# Fitting an antibody Fv to an acidic patch on NrdH-redoxin

A surface crowded with carboxylates poses an awkward chemical problem. Each one is well solvated in water, so a binder that covers it has to supply hydrogen bonds or a countercharge in return. This site on NrdH-redoxin from Gammaproteobacteria also has basic and hydrophobic side chains close to its acids, so a group that suits one spot may be out of place a few ångströms away.

Target sequence: MTPTLTVLSRPDCELCEYLGLALQQHLQGRAALVWRDVDEREDWQRRYGLKIPVVLDANGLVVMSGTFDAARLPPALR

Starting Fv: VH: EVQLQQSGTVLARPGTSVKMSCKASGYTFFGGYLHWVKQRPGQGLEWIGSISHLLGKTNYKQKFKGKAKLTAVTSASTAYMEVNSLTNEDSAVYYCTRPNRRGVFLYWGQGTLVTVSA VL: DIQMTQTTSSLSASLGDRVTIGCRASQDIGNKLNWYQQKPDGAVRLLIYYASRLQSGVPSRFSGSGSGTHFSLTISNLEQEDIGTYFCHQKITTRSTFGSGTKLEIK

Here is the predicted structure of the unmutated complex.
């Protein structure tokens, strides 16, 4: 089963696109990226609305934010 | 304070091209897509497309693909739009606009009037 | 593309009136609806974002409501400076769409 990482973003977020490209290049399909708008949920907007891009694991825990850092990925995906 | 300063009025003949500019200034405004919007006389606002300075990426409304060309010079904080093969239908005010961090068009240029006439 | 419909193209009202301008989206856009004012000289400014949030510096007599596909802008206690054209705007993606506009005139 391919693990899933959620990328919280907004339209026109250059840093979000840049982080997404870095993730895709590093992961090479070992995890699926699910893009969600940070404004879909009030709690996401409140917590993360000015911090995007934010990457969440399947449990909703923050893996990394802002810039790509492979060391922050779960060990299996490093 | 973010400001978008657009180039001046253009009088052009049919069949020619026009290239207009939008210069951004303001310490707190970085990167992000710059968008262009068309308004014909007496009509509403129509989205043309956008360009990312950082990514070198463009997006166009389908009807403007091949008609408008968006470019940017990052070191000068200036975006350009070229509209080719001008006809009377291209006579309009053209605005540049940039979203704030919430993705909402907060910052607008003053507009560039293009008049196409024989 | 998502179509944004403002059925009222022009509106005439008196100073002090309460005015409501409607906007409909062709599909569910959640709260990703903005309202802009264009002054007669062409200047455009943001009034309301995310359907109901008032932009800093905009008078509180402006308010927005709605979600999904039906939205409205309300101007209470109309003032002379409110003359202009009001556009709704959806921006659920990088591709955005404006309504056709509602021109507001003072009798």
């Amino acid at each position: 089963m391919t693990p899933t990482l959620t990328v919280l973003s907004r339209p026109d977020c250059e840093l979000c696109e840049y982080l997404g490209l870095a993730l895709q290049q590093h992961l090479q399909g070992r995890a699926a990226l699910v893009w969600r708008d940070v404004d879909e949920r009030e709690d996401w907007q409140r917590r993360y609305g000015l911090k995007i891009p934010v990457v969440l694991d399947a449990n909703g825990l923050v893996v990394m934010s802002g810039t790509f850092d492979a060391a922050r990925l779960p060990p299996a995906l490093r | 304070e973010v400001q978008l300063q657009q180039s001046g009025t253009v009088l052009a003949r049919p069949g020619t091209s026009v290239k207009m500019s939008c210069k951004a200034s303001g310490y707190t405004f970085f990167g992000g897509y710059l968008h262009w919007v068309k308004q014909r006389p007496g009509q509403g606002l129509e989205w043309i497309g956008s360009i990312s300075h950082l990514l070198g990426k463009t997006n166009y409304k389908q009807k403007f693909k091949g008609k408008a060309k968006l470019t940017a010079v990052t070191s000068a904080s200036t975006a350009y739009m070229e509209v080719n093969s001008l006809t009377n239908e291209d006579s309009a005010v053209y605005y540049c606009t940039r979203p704030n961090r919430r993705g909402v068009f907060l910052y607008w240029g003053q507009g560039t009037l293009v008049t196409v006439s024989a | 593309d998502i179509q944004m419909t403002q059925t009222t193209s022009s509106l005439s009202a008196s100073l002090g009136d309460r005015v409501t301008i409607g906007c409909r989206a062709s599909q569910d856009i959640g709260n990703k609806l903005n309202w802009y004012q264009q002054k007669p000289d062409g200047a455009v400014r943001l009034l309301i974002y995310y359907a109901s949030r008032l932009q800093s510096g905009v008078p509180s007599r402006f308010s927005g409501s709605g979600s999904g596909t039906h939205f409205s802008l309300t101007i209470s206690n109309l003032e002379q400076e409110d003359i202009g054209t009001y556009f709704c705007h959806q921006k659920i993606t990088t591709r955005s769409t404006f309504g056709s506009g509602t021109k507001l005139e003072i009798k």

All structures here are computed, and each effect on binding is a model's estimate with no measurement behind it. Binder residues carry HC or LC for the heavy or light chain, and residues without a prefix belong to the target. Numbering runs sequentially along each chain, without an antibody numbering scheme.

The site combines loop residues R10, P11, D12, D39 and L50, helical residues E14, E17, Y18, L21 and Q45, and the strand residue D37. Each design is built on the baseline, the best sequence so far, and compared with it.

## The R10, D12 and D39 loops

Design 1 combines HC R102Y, LC Y50L and LC T94K. In the starting Fv, HC R102 in CDR-H3 sits near the like charge of R10, LC Y50 in CDR-L2 hydrogen-bonds to R10 and D39 and packs on D39, and LC T94 in CDR-L3 hydrogen-bonds to D12. The design outperforms the start in silico and becomes the baseline. HC Y102 packs on R10, LC L50 keeps only the packing on D39, LC K94 forms a salt bridge with E17, and LC K32 gains packing on D37. Removing a repulsion and adding an ion pair are both plausible gains, though their shares cannot be separated.

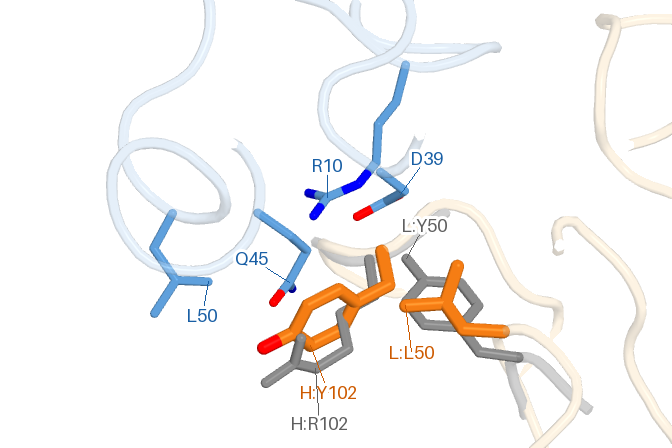
LC Y50L and HC R102Y near target R10, D39, Q45 and L50, with old side chains in gray, new ones in orange and target residues in blue. The close-ups each come from a single predicted structure, whose polar contacts are dashed; some don't hold up in repeat predictions, and the text doesn't count them.

Design 2 makes HC G103R, LC N31Q and LC I92V. HC G103 and LC I92 only graze P11, and LC N31 only grazes D39. This is a far poorer predicted binder, and the model cannot place it reliably on the target. An arginine may be too large for the glycine's place, or too close to R10, but none of the three replacements is tested alone.

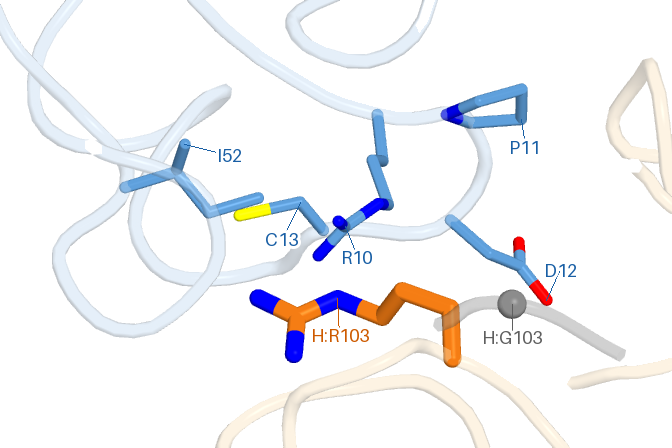
HC G103R with target R10, P11, D12, C13 and I52.

Design 3 tries LC L50M, at the leucine that packs on D39. Predicted binding is essentially level, and the baseline stays. Methionine packs on D39 too, while LC K32 loses its packing on D37. The two similarly sized nonpolar side chains seem to do much the same job.

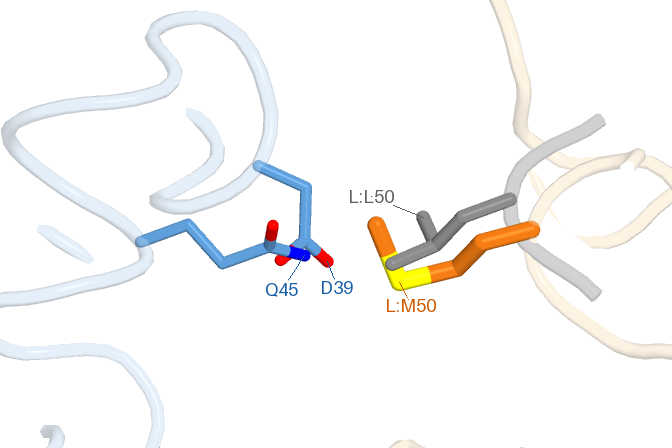
LC L50M beside target D39 and Q45.

Design 4 has the single replacement LC K91N, at a CDR-L3 lysine that forms a salt bridge with D12. It underperforms by a wide margin in silico, with no dependable bound structure. Asparagine is shorter and neutral, so the likely cause is that D12 loses its countercharge. Keeping the position polar is evidently not enough.

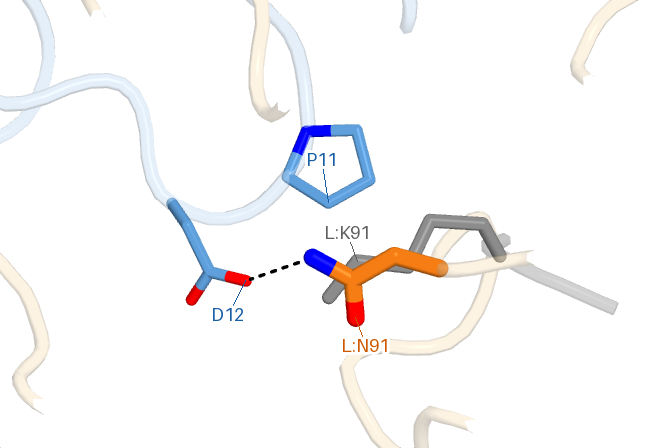
LC K91N beside target P11 and D12.

## The E14 and E17 helix and its flanks

Design 5 brings together HC Y33F, HC L54I and LC K32E. HC Y33 in CDR-H1 lies across D12, E14 and E17 and hydrogen-bonds to E17, while HC L54 in CDR-H2 packs on E14. LC K32 in CDR-L1 bridges D37 and D39, although it is also near R10. The result is a much poorer predicted binder whose placement is uncertain. Putting a glutamate against two aspartates is the obvious suspect, but the missing tyrosine hydroxyl or the branched isoleucine could contribute.

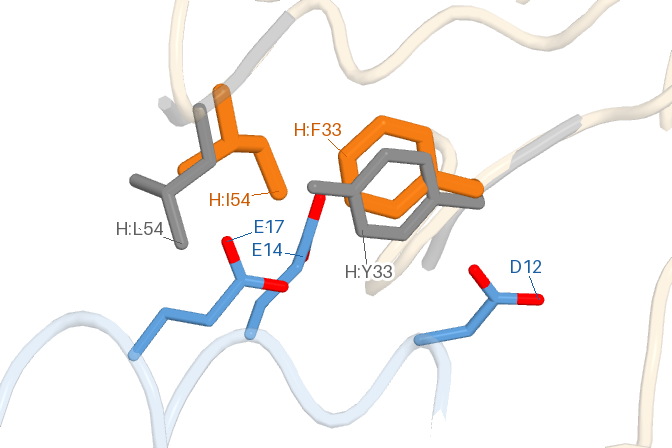
HC Y33F and HC L54I, laid onto the earlier design's pose, with target D12, E14 and E17.

Design 6 carries HC L55P, HC K57S and LC L50S. HC L55 packs on E14 and E17, HC K57 forms a salt bridge with E17, and LC L50 packs on D39. In silico it falls far below the baseline and finds no convincing position on the target. Serines can supply neither the charge nor the bulk of the old residues, and proline removes a backbone NH and may bend CDR-H2. Any of these could be responsible.

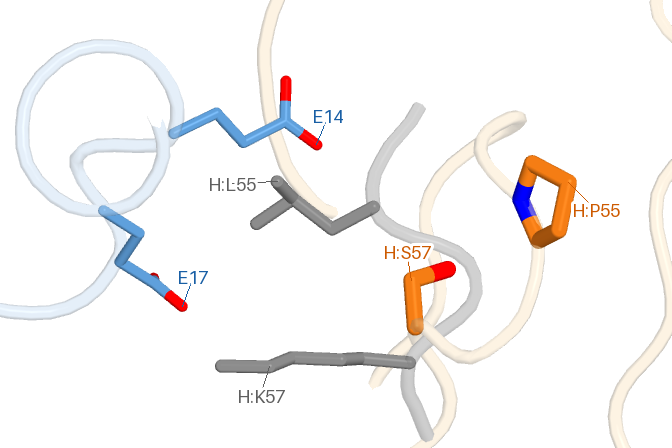
HC L55P and HC K57S, laid onto the earlier design's pose, with target E14 and E17.

Design 7 changes the heavy chain with HC F30L, HC G31Q, HC Y33I and HC R101M. HC F30 and HC G31 just brush E14, and HC Y33 spans the three acids. HC R101 in CDR-H3 packs on target L50 and hydrogen-bonds to R10 through its backbone. Predicted binding drops sharply, again without a trustworthy complex. Losing the tyrosine's broad contact may matter, but four simultaneous changes obscure the cause.

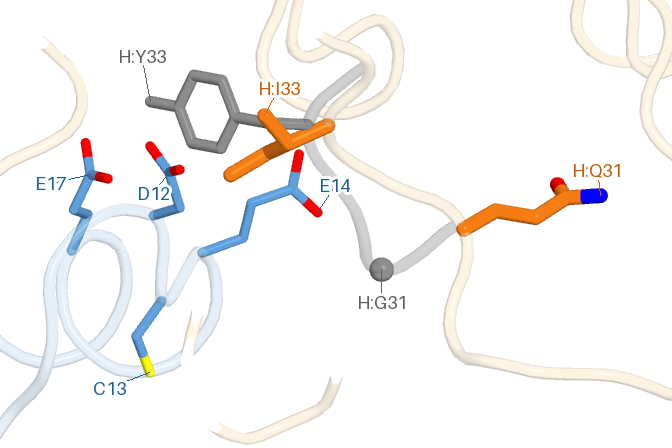
HC Y33I and HC G31Q, laid onto the earlier design's pose, with target D12, C13, E14 and E17.

Design 8 tests LC N31K alone, at the CDR-L1 position that skims D39. It is a better predicted binder and takes over as the baseline. The lysine makes no lasting contact with the target, so direct contacts do not explain the gain. Longer-range attraction to the acidic surface is one possibility.

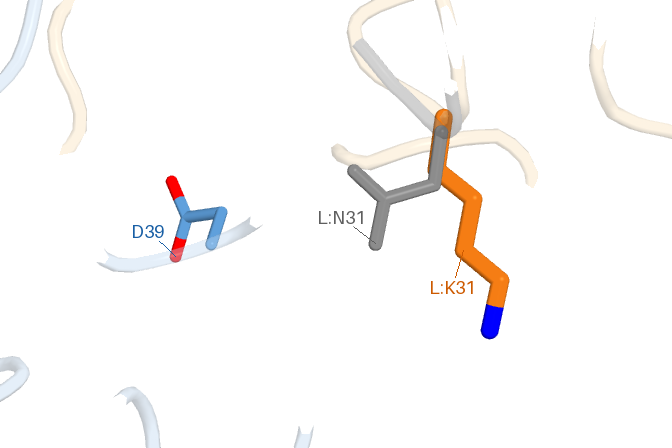
LC N31K near target D39.

Design 9 combines HC Y33R, HC L55G, HC R101D and LC I92V. The old residues provide the ring over D12, E14 and E17, further packing on E14 and E17, the contacts with R10 and target L50, and a light touch on P11, respectively. The design underperforms heavily in silico, and its binding mode is unresolved. Several packing surfaces change at once and a new carboxylate faces an acidic target, which may together be too much.

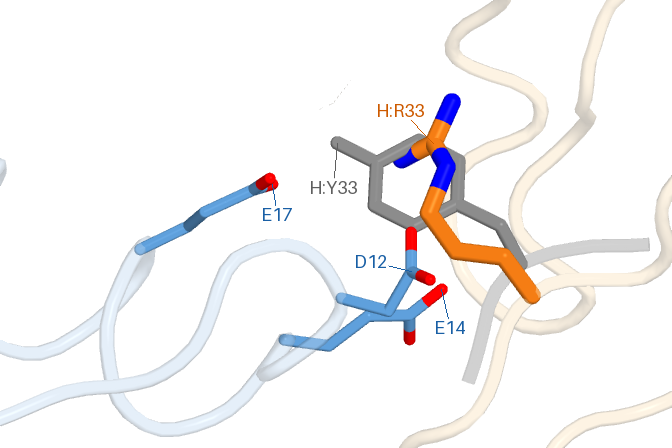
HC Y33R with target D12, E14 and E17.

Design 10 makes HC G32N, HC K57R, HC R101N and LC K94Y. HC G32 hydrogen-bonds to E14 through its backbone, both lysines pair with E17, and HC R101 contacts R10 and target L50. It is a poorer predicted binder than the baseline. Both backbone hydrogen bonds survive, and HC R57 keeps its salt bridge. However, HC N101 no longer packs on target L50, and LC Y94 gives up E17 for glancing contact with P11 and D12. Those two losses are the likeliest explanation.

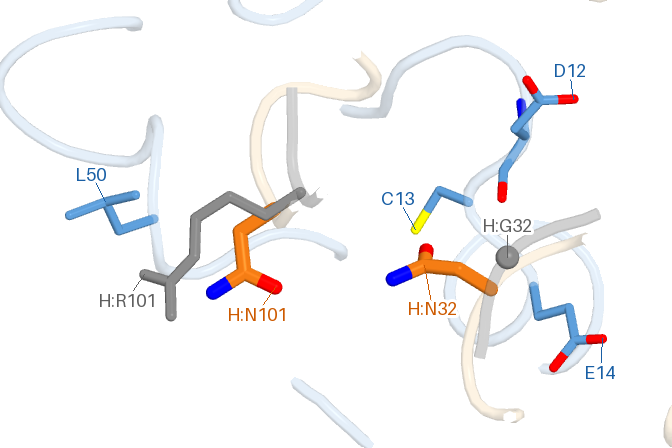
HC R101N and HC G32N with target D12, C13, E14 and L50.

Design 11 isolates HC Y33L, at the tyrosine that covers three acids and hydrogen-bonds to E17. This one underperforms in silico. Leucine reaches only D12, and the backbone bond from HC G32 to E14 disappears, although HC L54 picks up packing on Y18. The tyrosine's reach and hydroxyl appear to matter, and it may also help hold CDR-H1 against E14.

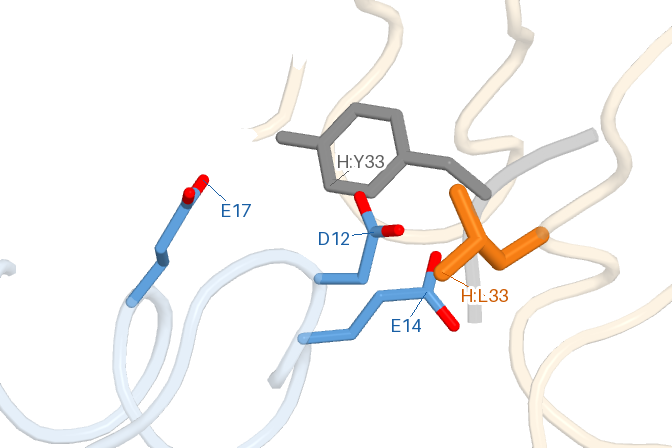
HC Y33L with target D12, E14 and E17.

Design 12 pairs HC Y33R with HC R101G, LC L50Y and LC I92R. These replace the same tyrosine, the arginine on R10 and target L50, the leucine on D39, and the isoleucine at the edge of P11. Predicted binding is poorer than the baseline's.

HC R33 packs on D12 and forms salt bridges with D12 and E17, but it leaves E14, and HC K57 loses its own bridge to E17. HC G101 keeps only the backbone bond, and LC R92 still hardly meets P11. LC Y50 packs on D39 and Q45 and hydrogen-bonds to the D39 backbone. Elsewhere, HC L54 gains Y18 and LC K32 loses its packing on D37. The new ion pairs may partly displace an existing one while useful packing is lost. Since a complex is still predicted, HC Y33R alone is unlikely to explain design 9.

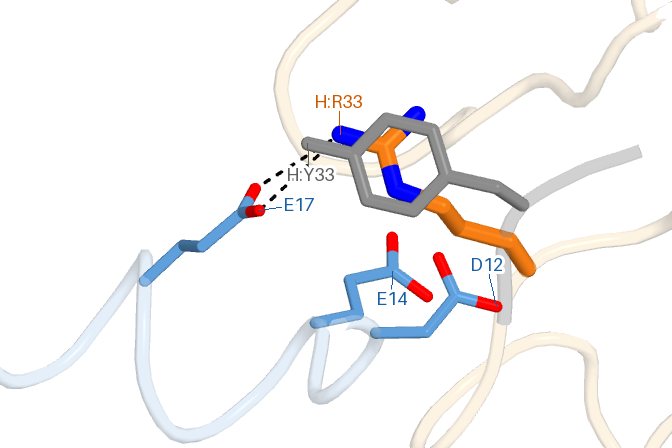
HC Y33R among target D12, E14 and E17.

Design 13 consists of HC L55Y, LC K32R and LC T93G. HC L55 packs on E14 and E17, LC K32 bridges D37 and D39 near R10, and LC T93 lightly touches P11. It proves a far poorer predicted binder, with no reliable docking. The positive charge is conserved, so the trouble may be the fit of the larger arginine or tyrosine, or a loop loosened by glycine.

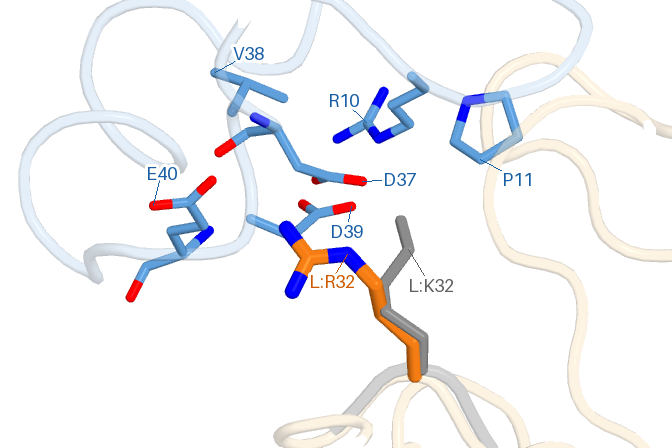
LC K32R, laid onto the earlier design's pose, with target R10, D37, D39 and their neighbors.

Design 14 makes HC S52G, HC H53F and HC K57R in CDR-H2, along with LC T93V. HC S52 hydrogen-bonds to and packs on E14, HC H53 by now has only marginal contact with E14, HC K57 pairs with E17, and LC T93 grazes P11. The combination outperforms the baseline in silico and replaces it.

HC G52 nearly lets go of E14, but the backbones of HC F53 and HC L55 now hydrogen-bond to it. HC L54 gains packing on Y18 and HC L55 on L21, while HC R57 keeps the salt bridge and LC V93 remains peripheral. The loop seems to settle around E14 and onto the hydrophobic part of the helix, though no single replacement can be credited.

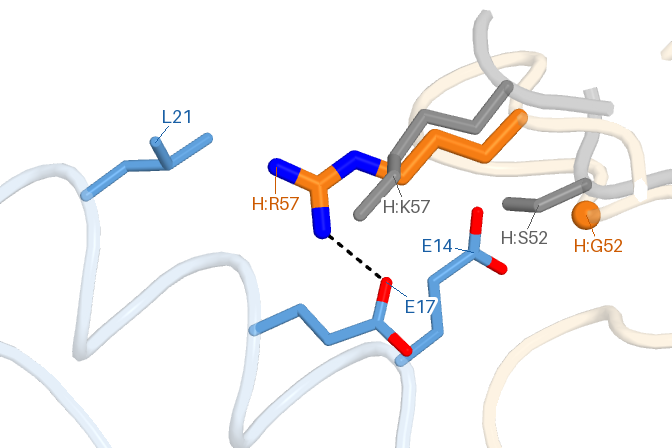
HC K57R and HC S52G with target E14, E17 and L21.

## CDR-L2 and the rim of the site

Design 15 tries LC S52N, at a CDR-L2 position with no persistent target contact. Its predicted binding is about the same, and the replacement is not kept. Asparagine also stays clear of the target, as might be expected of a small polar swap outside the interface.

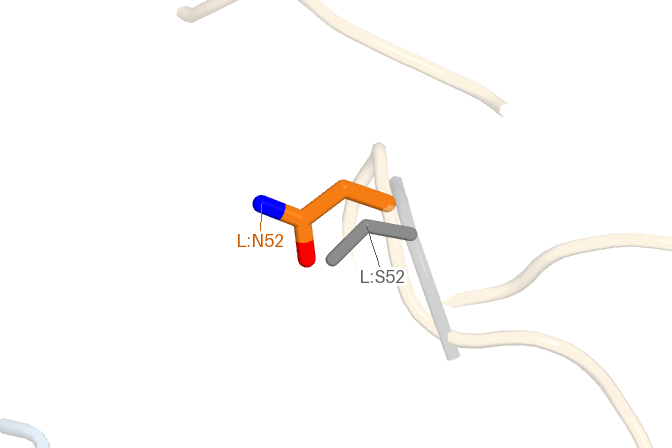
LC S52N, with no target residue close enough to be drawn.

Design 16 combines HC N100D, LC L50F and LC R95I. LC L50 packs on D39, while HC N100 and LC R95 have no stable contact with the target. The design is a better predicted binder, and all three replacements are kept. LC F50 packs on both D39 and Q45, and the other two positions still make no steady contact. The wider reach of the ring is the visible gain, but indirect effects of the other replacements cannot be excluded.

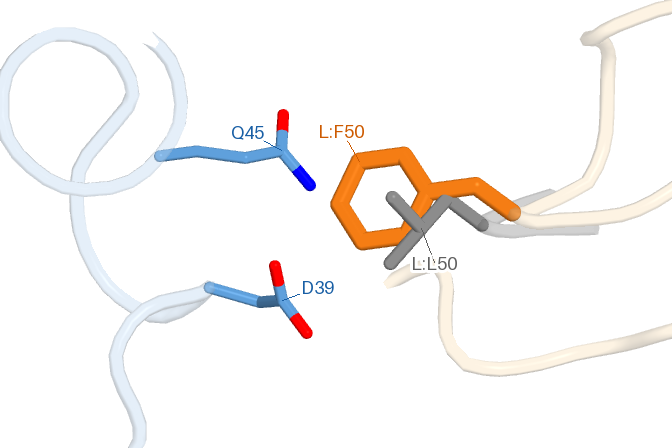
LC L50F beside target D39 and Q45.

## The assembled interface

Design 16 is the best overall. It far outperforms the starting Fv in silico and has a confidently predicted interface.

Final Fv: VH: EVQLQQSGTVLARPGTSVKMSCKASGYTFFGGYLHWVKQRPGQGLEWIGSIGFLLGRTNYKQKFKGKAKLTAVTSASTAYMEVNSLTNEDSAVYYCTRPDRYGVFLYWGQGTLVTVSA VL: DIQMTQTTSSLSASLGDRVTIGCRASQDIGKKLNWYQQKPDGAVRLLIYFASRLQSGVPSRFSGSGSGTHFSLTISNLEQEDIGTYFCHQKIVKISTFGSGTKLEIK

It carries HC S52G, H53F, K57R, N100D and R102Y, and LC N31K, Y50F, T93V, T94K and R95I. In this complex, HC Y102 joins HC R101 in packing on target L50, HC P99 packs on D12, LC K94 also packs on P11, and LC R53 hydrogen-bonds to Q45.

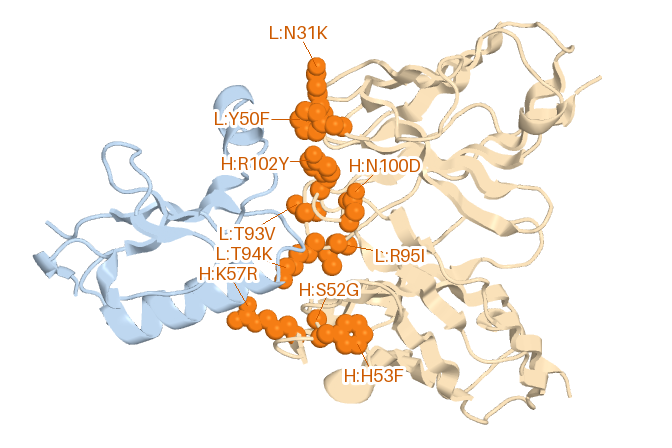
The whole final complex, with the target in pale blue, the binder in pale orange and side chains that differ from the start as orange spheres.

## What the site asks of a binder

The predictions favor well-placed countercharges: LC K91 for D12, LC K32 for D37 and D39, and LC K94 with a lysine or arginine at HC 57 for E17. E14 is held differently, through backbone hydrogen bonds from HC 32 and HC 53 to 55. Tyrosine at HC 33 spans D12, E14 and E17, and every design that replaces it underperforms. Single replacements give the firmest support to LC K91, HC Y33 and the peripheral LC K31, while most other preferences are inferred from combinations.

Around this polar center, the predictions favor packing: leucines at HC 54 and 55 against the helix out to Y18 and L21, HC R101 and HC Y102 on target L50, and a sizeable nonpolar residue at LC 50, phenylalanine in the best design. They argue against neutralizing LC K91, shrinking HC Y33 and, less directly, placing an acid opposite D37 and D39 or shortening HC R101. Extra positive charge is not a general remedy, since the designs with new arginines at HC 33, HC 103 or LC 32 are all poorer predicted binders.